Designing a nanobody against ribonuclease P protein component 1

The surface this nanobody covers on ribonuclease P protein component 1, from the DPANN group, joins an N-terminal helix, a strand edge and a hydrophobic loop, with charged side chains around them. The structures and binding effects described here may be plausible, but all are computed predictions rather than measurements.

Target sequence: MKHKLSDVLKHEFVGREIEIISCTNPSLVGKKGVVVDETKNTFTIDEKGTFKKVLKSHIIFRTKFQGKVLEIDGKELVFRPEDRIKRR

Starting nanobody: QVQLQESGGGLVQAGGSLRLSCAASGRTSNIVDMGWFRQAPGKEREFVAAIDLERGSTYDADSVKGRFAISRDNAKNTVYLQMNSLKPEDTAVYYCAALTILPNRGIITLKVYWGQGTQVTVSS

Predicted starting complex, target first:
Amino acid sequence: MKHKLSDVLKHEFVGREIEIISCTNPSLVGKKGVVVDETKNTFTIDEKGTFKKVLKSHIIFRTKFQGKVLEIDGKELVFRPEDRIKRR
Amino acid sequence: QVQLQESGGGLVQAGGSLRLSCAASGRTSNIVDMGWFRQAPGKEREFVAAIDLERGSTYDADSVKGRFAISRDNAKNTVYLQMNSLKPEDTAVYYCAALTILPNRGIITLKVYWGQGTQVTVSS
């Protein structure tokens, strides 16, 4: 079970809904959106039709994976071959 | 909590080989993957290679593919990085990292623990 949950890190987040739980910009806390683009250092989320670009290192977010709620500090998104993530 | 201790770094000529070791202690049962990262002066830390400790599957960066190989011991508390065909651009501090999964009141968190790093210097 635990090793299957770590698979969330091994693929792009594009298409996943995330909820921002903590952010260096407090106005983003509580925002939910689907990730529409991911680069090495950023997510772009679609929040109700408005695209917002956030630095991964600035957020703690939640997402569902395999029926579980995962809470991820964006600074911890490091166990990923960067060649599988767009570098734009 | 997890503690990581790297060893095996040093000075080597281009074309040479080194083997790095990283031993984990503490709450090691929560570790799902272990791996290696490196940071050269003036650059950001970059991913090198990792292994899923239970499944044994490995994944690595394109820049080291075919030259570096990650492996684990049978107890799954130590990982090794075999570095062959070393180039001057491989010069960096190499860090061991452990990815853990921790339950927290119905929410699962991912946490990465880091070693102190070991210097690898490849001379031309």

Numbering runs sequentially along each chain, without an antibody scheme, and residues belong to the binder unless identified as the target's. At the start, Phe37, Ala50, Ala97, Leu99 and Val112 gather around target Phe79. CDR1 and CDR2 meet the target's N-terminal region, while Ile108 in CDR3 forms backbone hydrogen bonds with target Val69 and Glu71. Each variant is built from, and compared with, the best design so far.

1. Problem: What do L99Q and T109R do together in CDR3? Solution: The variant is predicted to bind worse and is set aside. Gln99 touches target Leu9 and Phe79 as leucine does, and Arg109 adds a salt bridge to target Glu71. Elsewhere, Asp33 loses contact with target Phe79, and Phe47 with target Pro81. This lost packing may outweigh the new bridge, but neither replacement can be blamed individually.

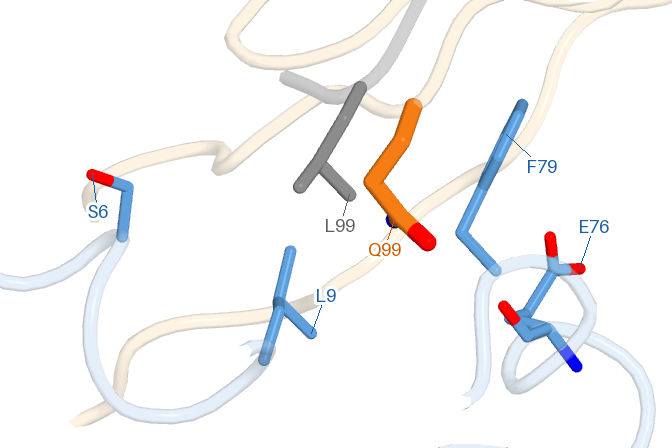
L99Q beside target Leu9 and Phe79, with the old side chain gray, the new one orange and target residues blue. Here and below, any dashes link polar atoms that lie close in one sampled model; some don't hold up in repeat predictions, and the text doesn't count them.

2. Problem: How does the design fare with S29G, G35S and L99A? Solution: It scores far below the start and is dropped. Originally, Ser29 grazes target Lys2, Gly35 grazes target Phe79, and Leu99 rests against target Leu9 and Phe79. The variant has no reliable placement, so its contacts are unknown. Alanine may leave a gap beside target Phe79, or serine may crowd that ring.

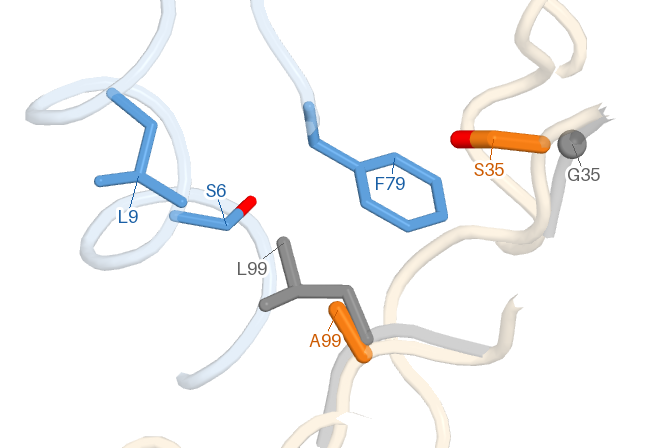
L99A and G35S, laid onto the earlier design's pose, near target Ser6, Leu9 and Phe79.

3. Problem: What follows from R55S in CDR2 with A98K in CDR3? Solution: The modelled interface deteriorates, and neither is kept. Arg55 lies against target His3, hydrogen-bonds to it and forms a salt bridge with target Asp7, whereas the short serine holds no lasting contact. Lys98, like alanine, only brushes target Phe79. New salt bridges, from Asp33 to target Arg80 and Lys111 to target Glu76, apparently fail to compensate.

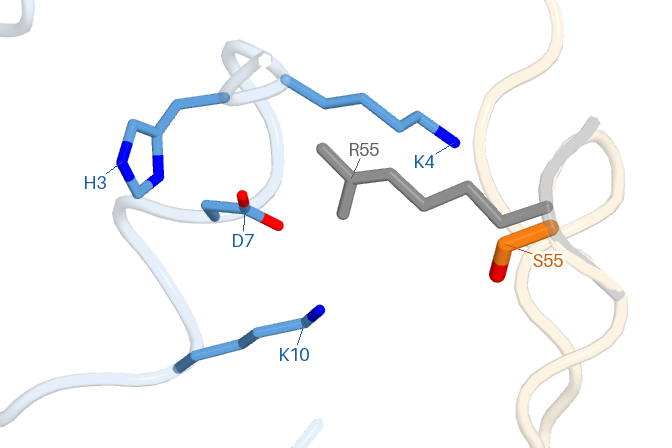
R55S with target His3, Asp7 and Lys10.

4. Problem: What happens when S29D accompanies R55P? Solution: By the model, this variant is less likely to bind, so the start is retained. Asp29 loses serine's faint contact with target Lys2, and Pro55 gives up the links to target His3 and Asp7. Neither proline nor serine has arginine's reach or charge, which suggests a shared cause, although each comes with another replacement.

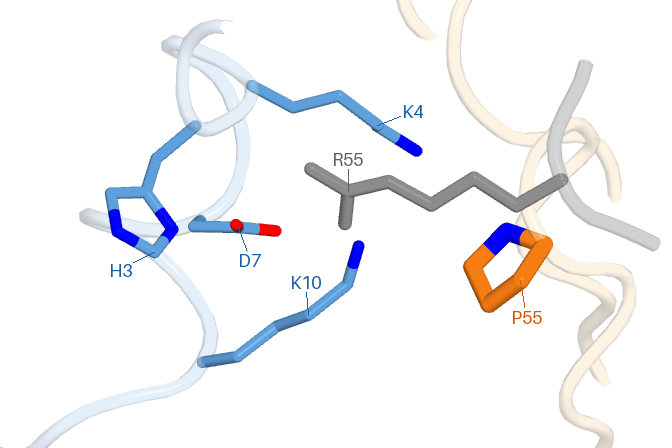
R55P with target His3, Lys4, Asp7 and Lys10.

5. Problem: How does A50W in CDR2 affect the design? Solution: Predicted binding is worse, and alanine stays. Trp50 still touches target Phe79, and Leu99 gains contact with target Ser6. However, Asp33 and Ala97 part from target Phe79, and Phe47 from target Pro81. The bulky indole probably disturbs a cluster in which a methyl group already fits.

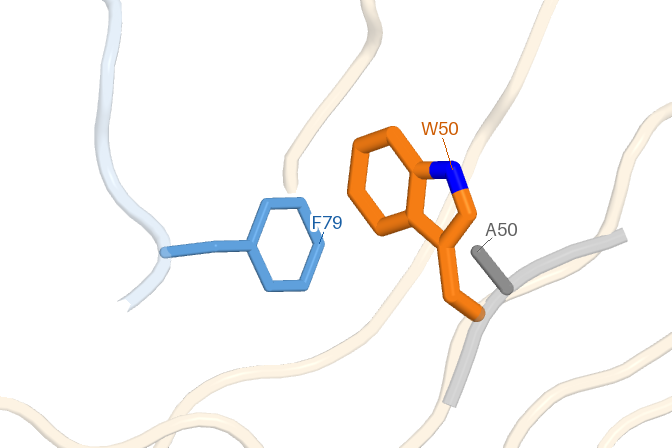
A50W beside target Phe79.

6. Problem: What does T109R do alone? Solution: The variant scores level with the start and is not adopted. Threonine only skims target Glu71, while arginine lies along it and forms a salt bridge. The cost of taking both charges partly out of water may cancel their attraction.

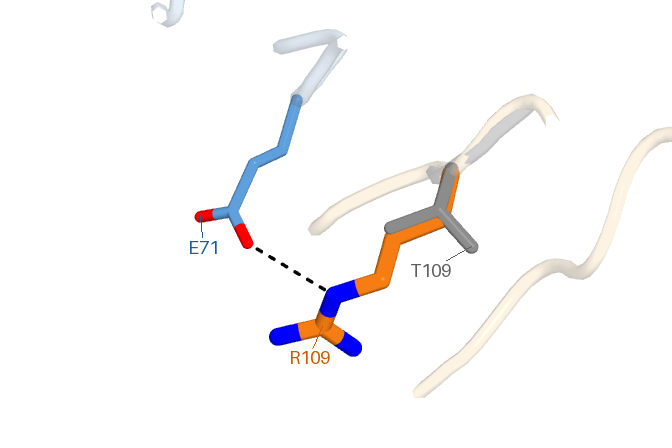
T109R beside target Glu71.

7. Problem: What is the effect of Y59W in CDR2? Solution: The variant is predicted to bind far worse and is discarded. Tyr59 sits against target Lys10 and Pro81, but with tryptophan the model finds no dependable arrangement of the complex. This single replacement accounts for the loss, perhaps because the wider ring system cannot fit tyrosine's space.

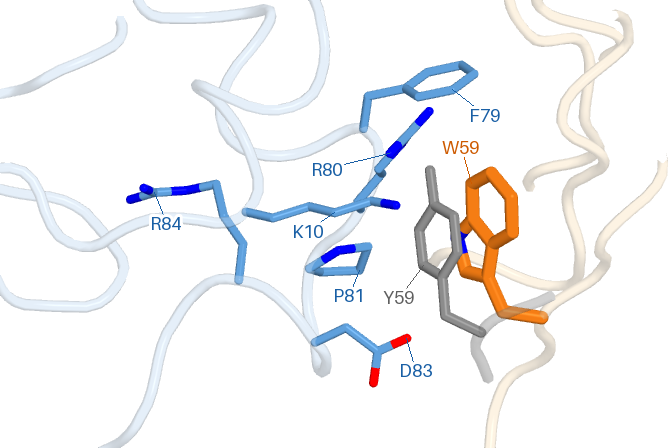
Y59W among target Lys10, Pro81, Asp83 and Arg84.

8. Problem: How do V32L, R105G and T109R fare together? Solution: The modelled interface improves, and all three enter the best design so far. In CDR1, Leu32 keeps valine's contacts with target Lys2 and Ser6 and also reaches target Leu5. Position 105 has no stable contact before or after. Arg109 pairs with target Glu71, though near the like charge of target Arg62. Asp33 gains a hydrogen bond to target Ser6, while Leu99, Ile101 and Ile108 lose contact with target Leu9, Ser6 and Leu5, respectively. Since T109R alone is neutral, leucine's longer hydrophobic reach is a plausible but unproven explanation.

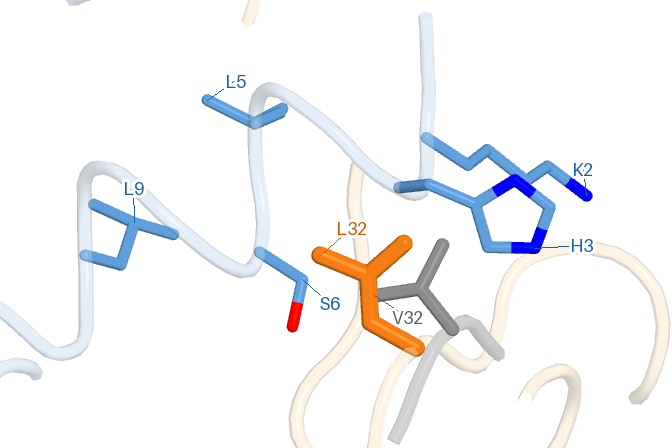
V32L with target Lys2, Leu5 and Ser6.

9. Problem: What does R109Y do in this background? Solution: Predicted binding is essentially unchanged, and Arg109 stays. Tyrosine still leans on target Glu71, losing both the salt bridge and the repulsion from target Arg62. These effects may offset each other, or the side chain here may simply matter little.

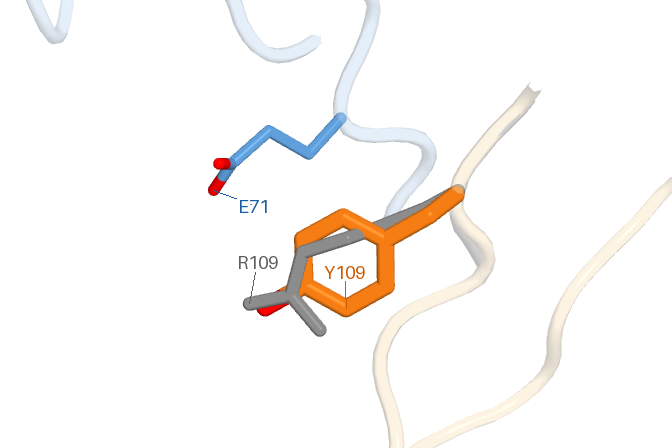
R109Y beside target Glu71.

10. Problem: What comes of combining R55K, I101Y and V112Y? Solution: The variant scores far below the best design so far and is dropped. Lys55 loses arginine's links to target His3 and Asp7 and merely grazes target Met1. Tyr101 keeps target Leu5 but loses target Lys2, and Tyr112 holds target Glu76 but leaves target Val78 and Phe79. The binder shifts, with Arg45 now meeting target Phe79 and Asp33 leaving it. The larger rings may force this rearrangement, though no replacement is isolated.

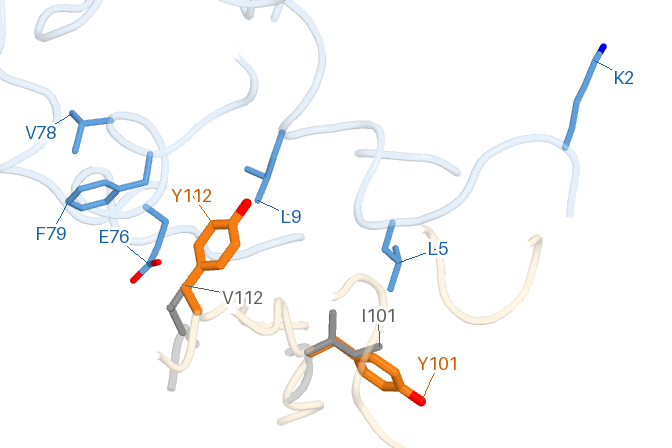
V112Y and I101Y with target Leu5, Glu76, Val78 and Phe79.

11. Problem: How does the design respond to E54T and V112M? Solution: It is much less likely to bind, by the model, and neither is kept. Beforehand, Glu54 hardly reaches target His3, whereas Val112 nestles against target Glu76, Val78 and Phe79. No trustworthy pose emerges afterward. Valine's larger role makes the long, flexible methionine the likelier cause, but only by inference.

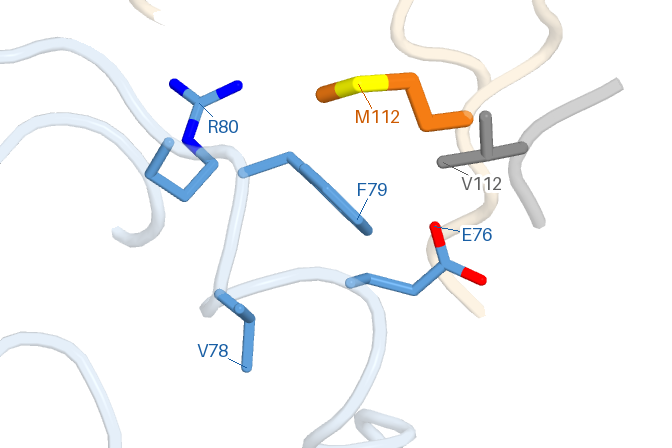
V112M with target Glu76, Val78, Phe79 and Arg80.

12. Problem: What do G106N and V112I do in CDR3? Solution: The modelled interface holds steady, and the pair is not adopted. Asn106 preserves glycine's backbone hydrogen bond to target Val69. Ile112 retains target Glu76 and Phe79 but loses target Val78, while Leu32 parts from target Ser6 and Ile107 from target Val69. Isoleucine is probably tolerated because, like valine, it is hydrophobic and branches near the backbone.

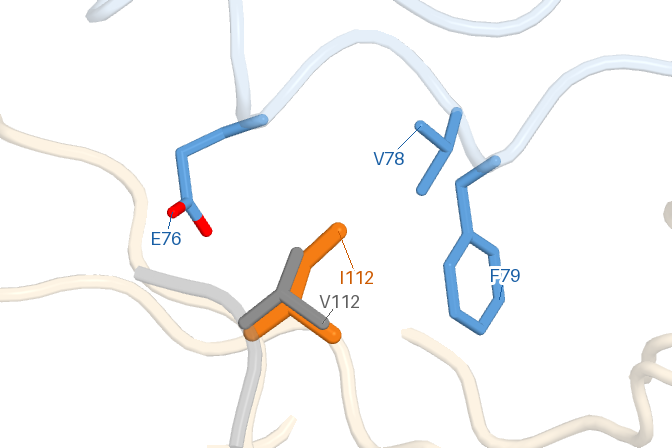
V112I with target Glu76, Val78 and Phe79.

13. Problem: What results from I107E, L110F and K111L? Solution: Predicted binding is far worse, so all are discarded. Before the replacements, Ile107 touches target Val69, Leu110 fits against target Leu9 and Ile72, and Lys111 brushes target Glu76. The variant cannot be placed with confidence. A charge beside target Val69 or a rigid ring in leucine's space could each be responsible.

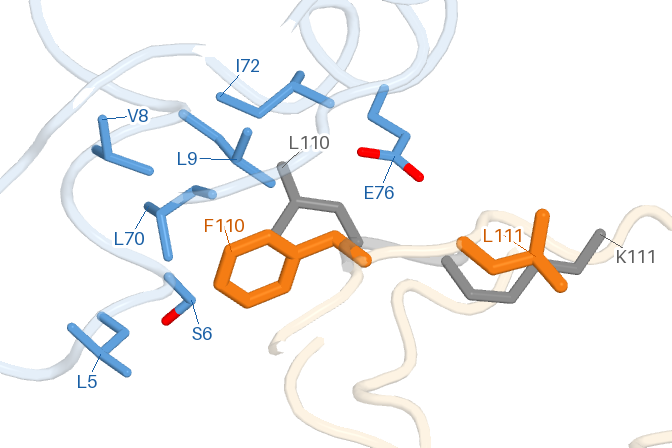
L110F and K111L with target Leu9, Leu70, Ile72 and Glu76.

14. Problem: What does L99Q do alone on the best design so far? Solution: The variant is predicted to bind better, and Gln99 is carried forward. In this background Leu99 contacts only target Phe79, while glutamine also reaches target Leu9. Leu110 gains a backbone hydrogen bond with target Glu71 and contact with target Glu76, suggesting that CDR3 settles more closely along the strand. The same replacement belongs to the lower-scoring variant 1, which lacks only V32L and R105G, so its value appears to depend on one or both of those.

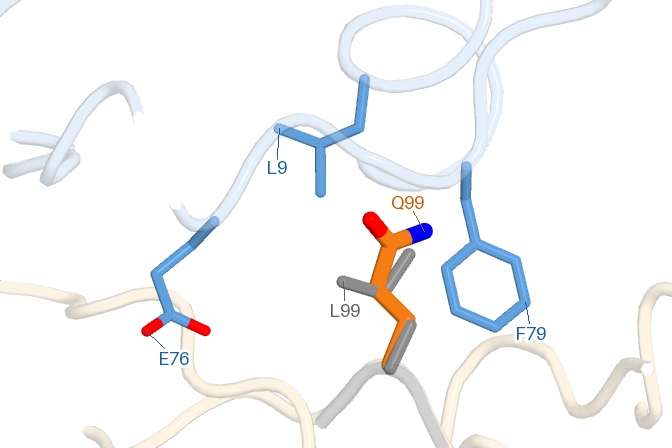
L99Q with target Leu9, Glu76 and Phe79.

15. Problem: How do Y59F, I101N and V112T fare together? Solution: The modelled interface deteriorates sharply, and none is kept. Phe59 meets target Asp83 and Arg84 instead of target Lys10 and Pro81. Asn101 still touches target Leu5, but offers it a polar amide. Thr112 adds a hydrogen bond to target Glu76 while abandoning target Val78 and Phe79. Ala97 also leaves target Phe79, and Leu110 loses its backbone bond to target Glu71. New polar contacts, including one from Gln99 to the backbone of target Glu76, seem a poor trade for hydrophobic packing.

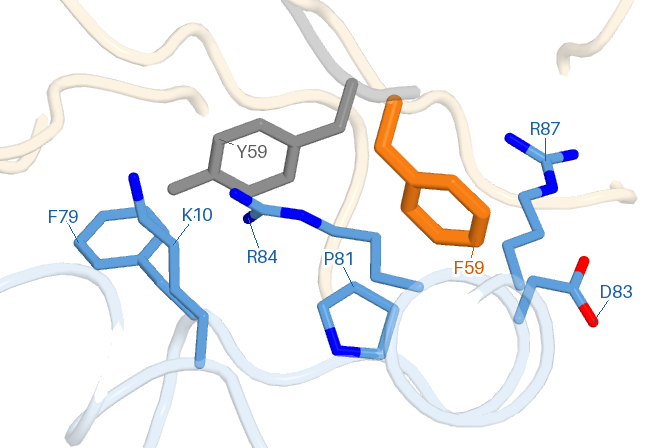
Y59F among target Lys10, Pro81, Asp83 and Arg84.

16. Problem: What is the effect of N30S in CDR1? Solution: The variant scores about the same, and Asn30 stays. Asparagine only grazes target Lys2 and serine makes no consistent contact, so this peripheral position probably contributes little.

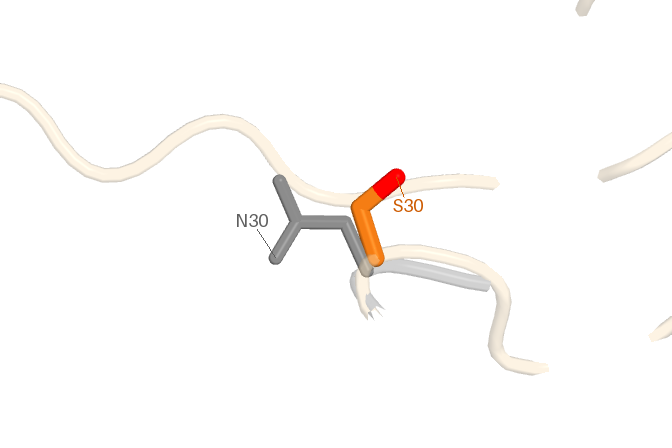
N30S, with no target residue close enough to be drawn.

17. Problem: What happens with I101T, I107T and L110W? Solution: The model makes binding far less likely, and the variant is dropped. Beforehand, Ile101 contacts target Leu5, Ile107 only skims the target, and Leu110 lies against target Leu9, Ile72 and Glu76. The new pose is too uncertain to interpret. As in variant 13, an aromatic ring at 110 may be too bulky, but both variants also replace Ile107.

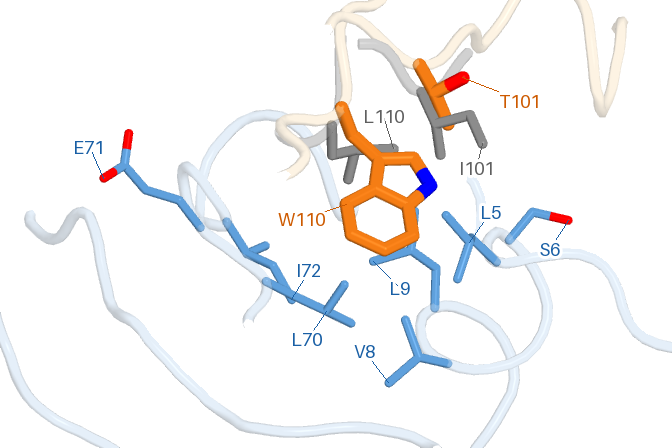
L110W and I101T with target Leu5, Leu9, Leu70 and Ile72.

18. Problem: What follows from pairing G106N with L110I? Solution: The variant scores above the best design so far, and both are kept. Asn106 maintains the backbone bond to target Val69. Ile110 keeps target Leu9 and gains target Leu70, giving up target Ile72, target Glu76 and the backbone bond to target Glu71. Leu32 also loses target Ser6. Isoleucine's shape may suit this hydrophobic patch, but neither replacement is tested alone, and the contacts do not clearly explain the gain.

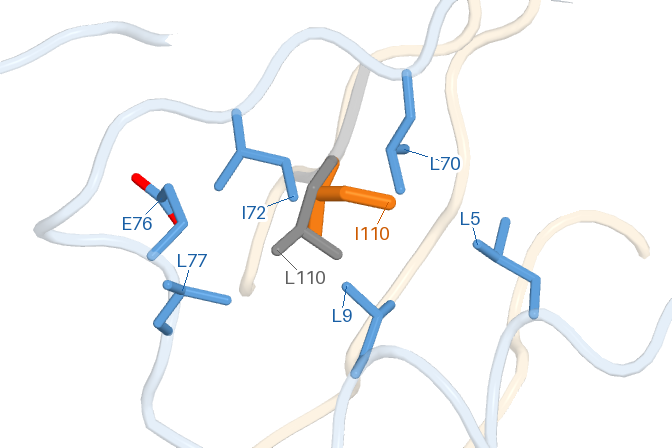
L110I with target Leu9, Leu70, Ile72 and Glu76.

The best design overall carries V32L, L99Q, R105G, G106N, T109R and L110I. It is predicted to bind far better than the start, with a confidently modelled interface.

Final nanobody: QVQLQESGGGLVQAGGSLRLSCAASGRTSNILDMGWFRQAPGKEREFVAAIDLERGSTYDADSVKGRFAISRDNAKNTVYLQMNSLKPEDTAVYYCAAQTILPNGNIIRIKVYWGQGTQVTVSS

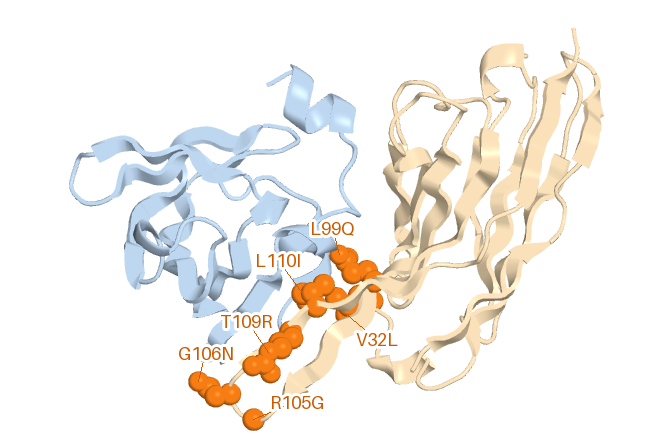
The whole final complex, with the target pale blue, the binder pale orange and side chains that differ from the start as orange spheres.

The predictions favor a snug enclosure of target Val78 and Phe79, built from aromatic Phe37 and Trp114, small Ala50 and Ala97, and a branched hydrophobic residue, valine or isoleucine, at 112. Glutamine at 99 is favored once Leu32 and Gly105 are present. Toward the target's N-terminal helix, the preferred design places aliphatic Leu32 and Ile101 against target Leu5, Arg55 opposite target Asp7, and Tyr59 against target Lys10 and Pro81. Along the strand, positions 106 and 108 supply backbone hydrogen bonds, and Ile110 spans target Leu9 and Leu70. Positions 30 and 109 tolerate the alternatives tried.

The predictions argue most directly against tryptophan at 50 or 59. With less certainty, because the replacements come in groups, they also disfavor losing Arg55, alanine at 99, replacing Ile101 or Ile107, aromatic rings at 110, and tyrosine, methionine or threonine at 112. On this surface, well-fitted packing appears to count for more than added bulk or an extra salt bridge.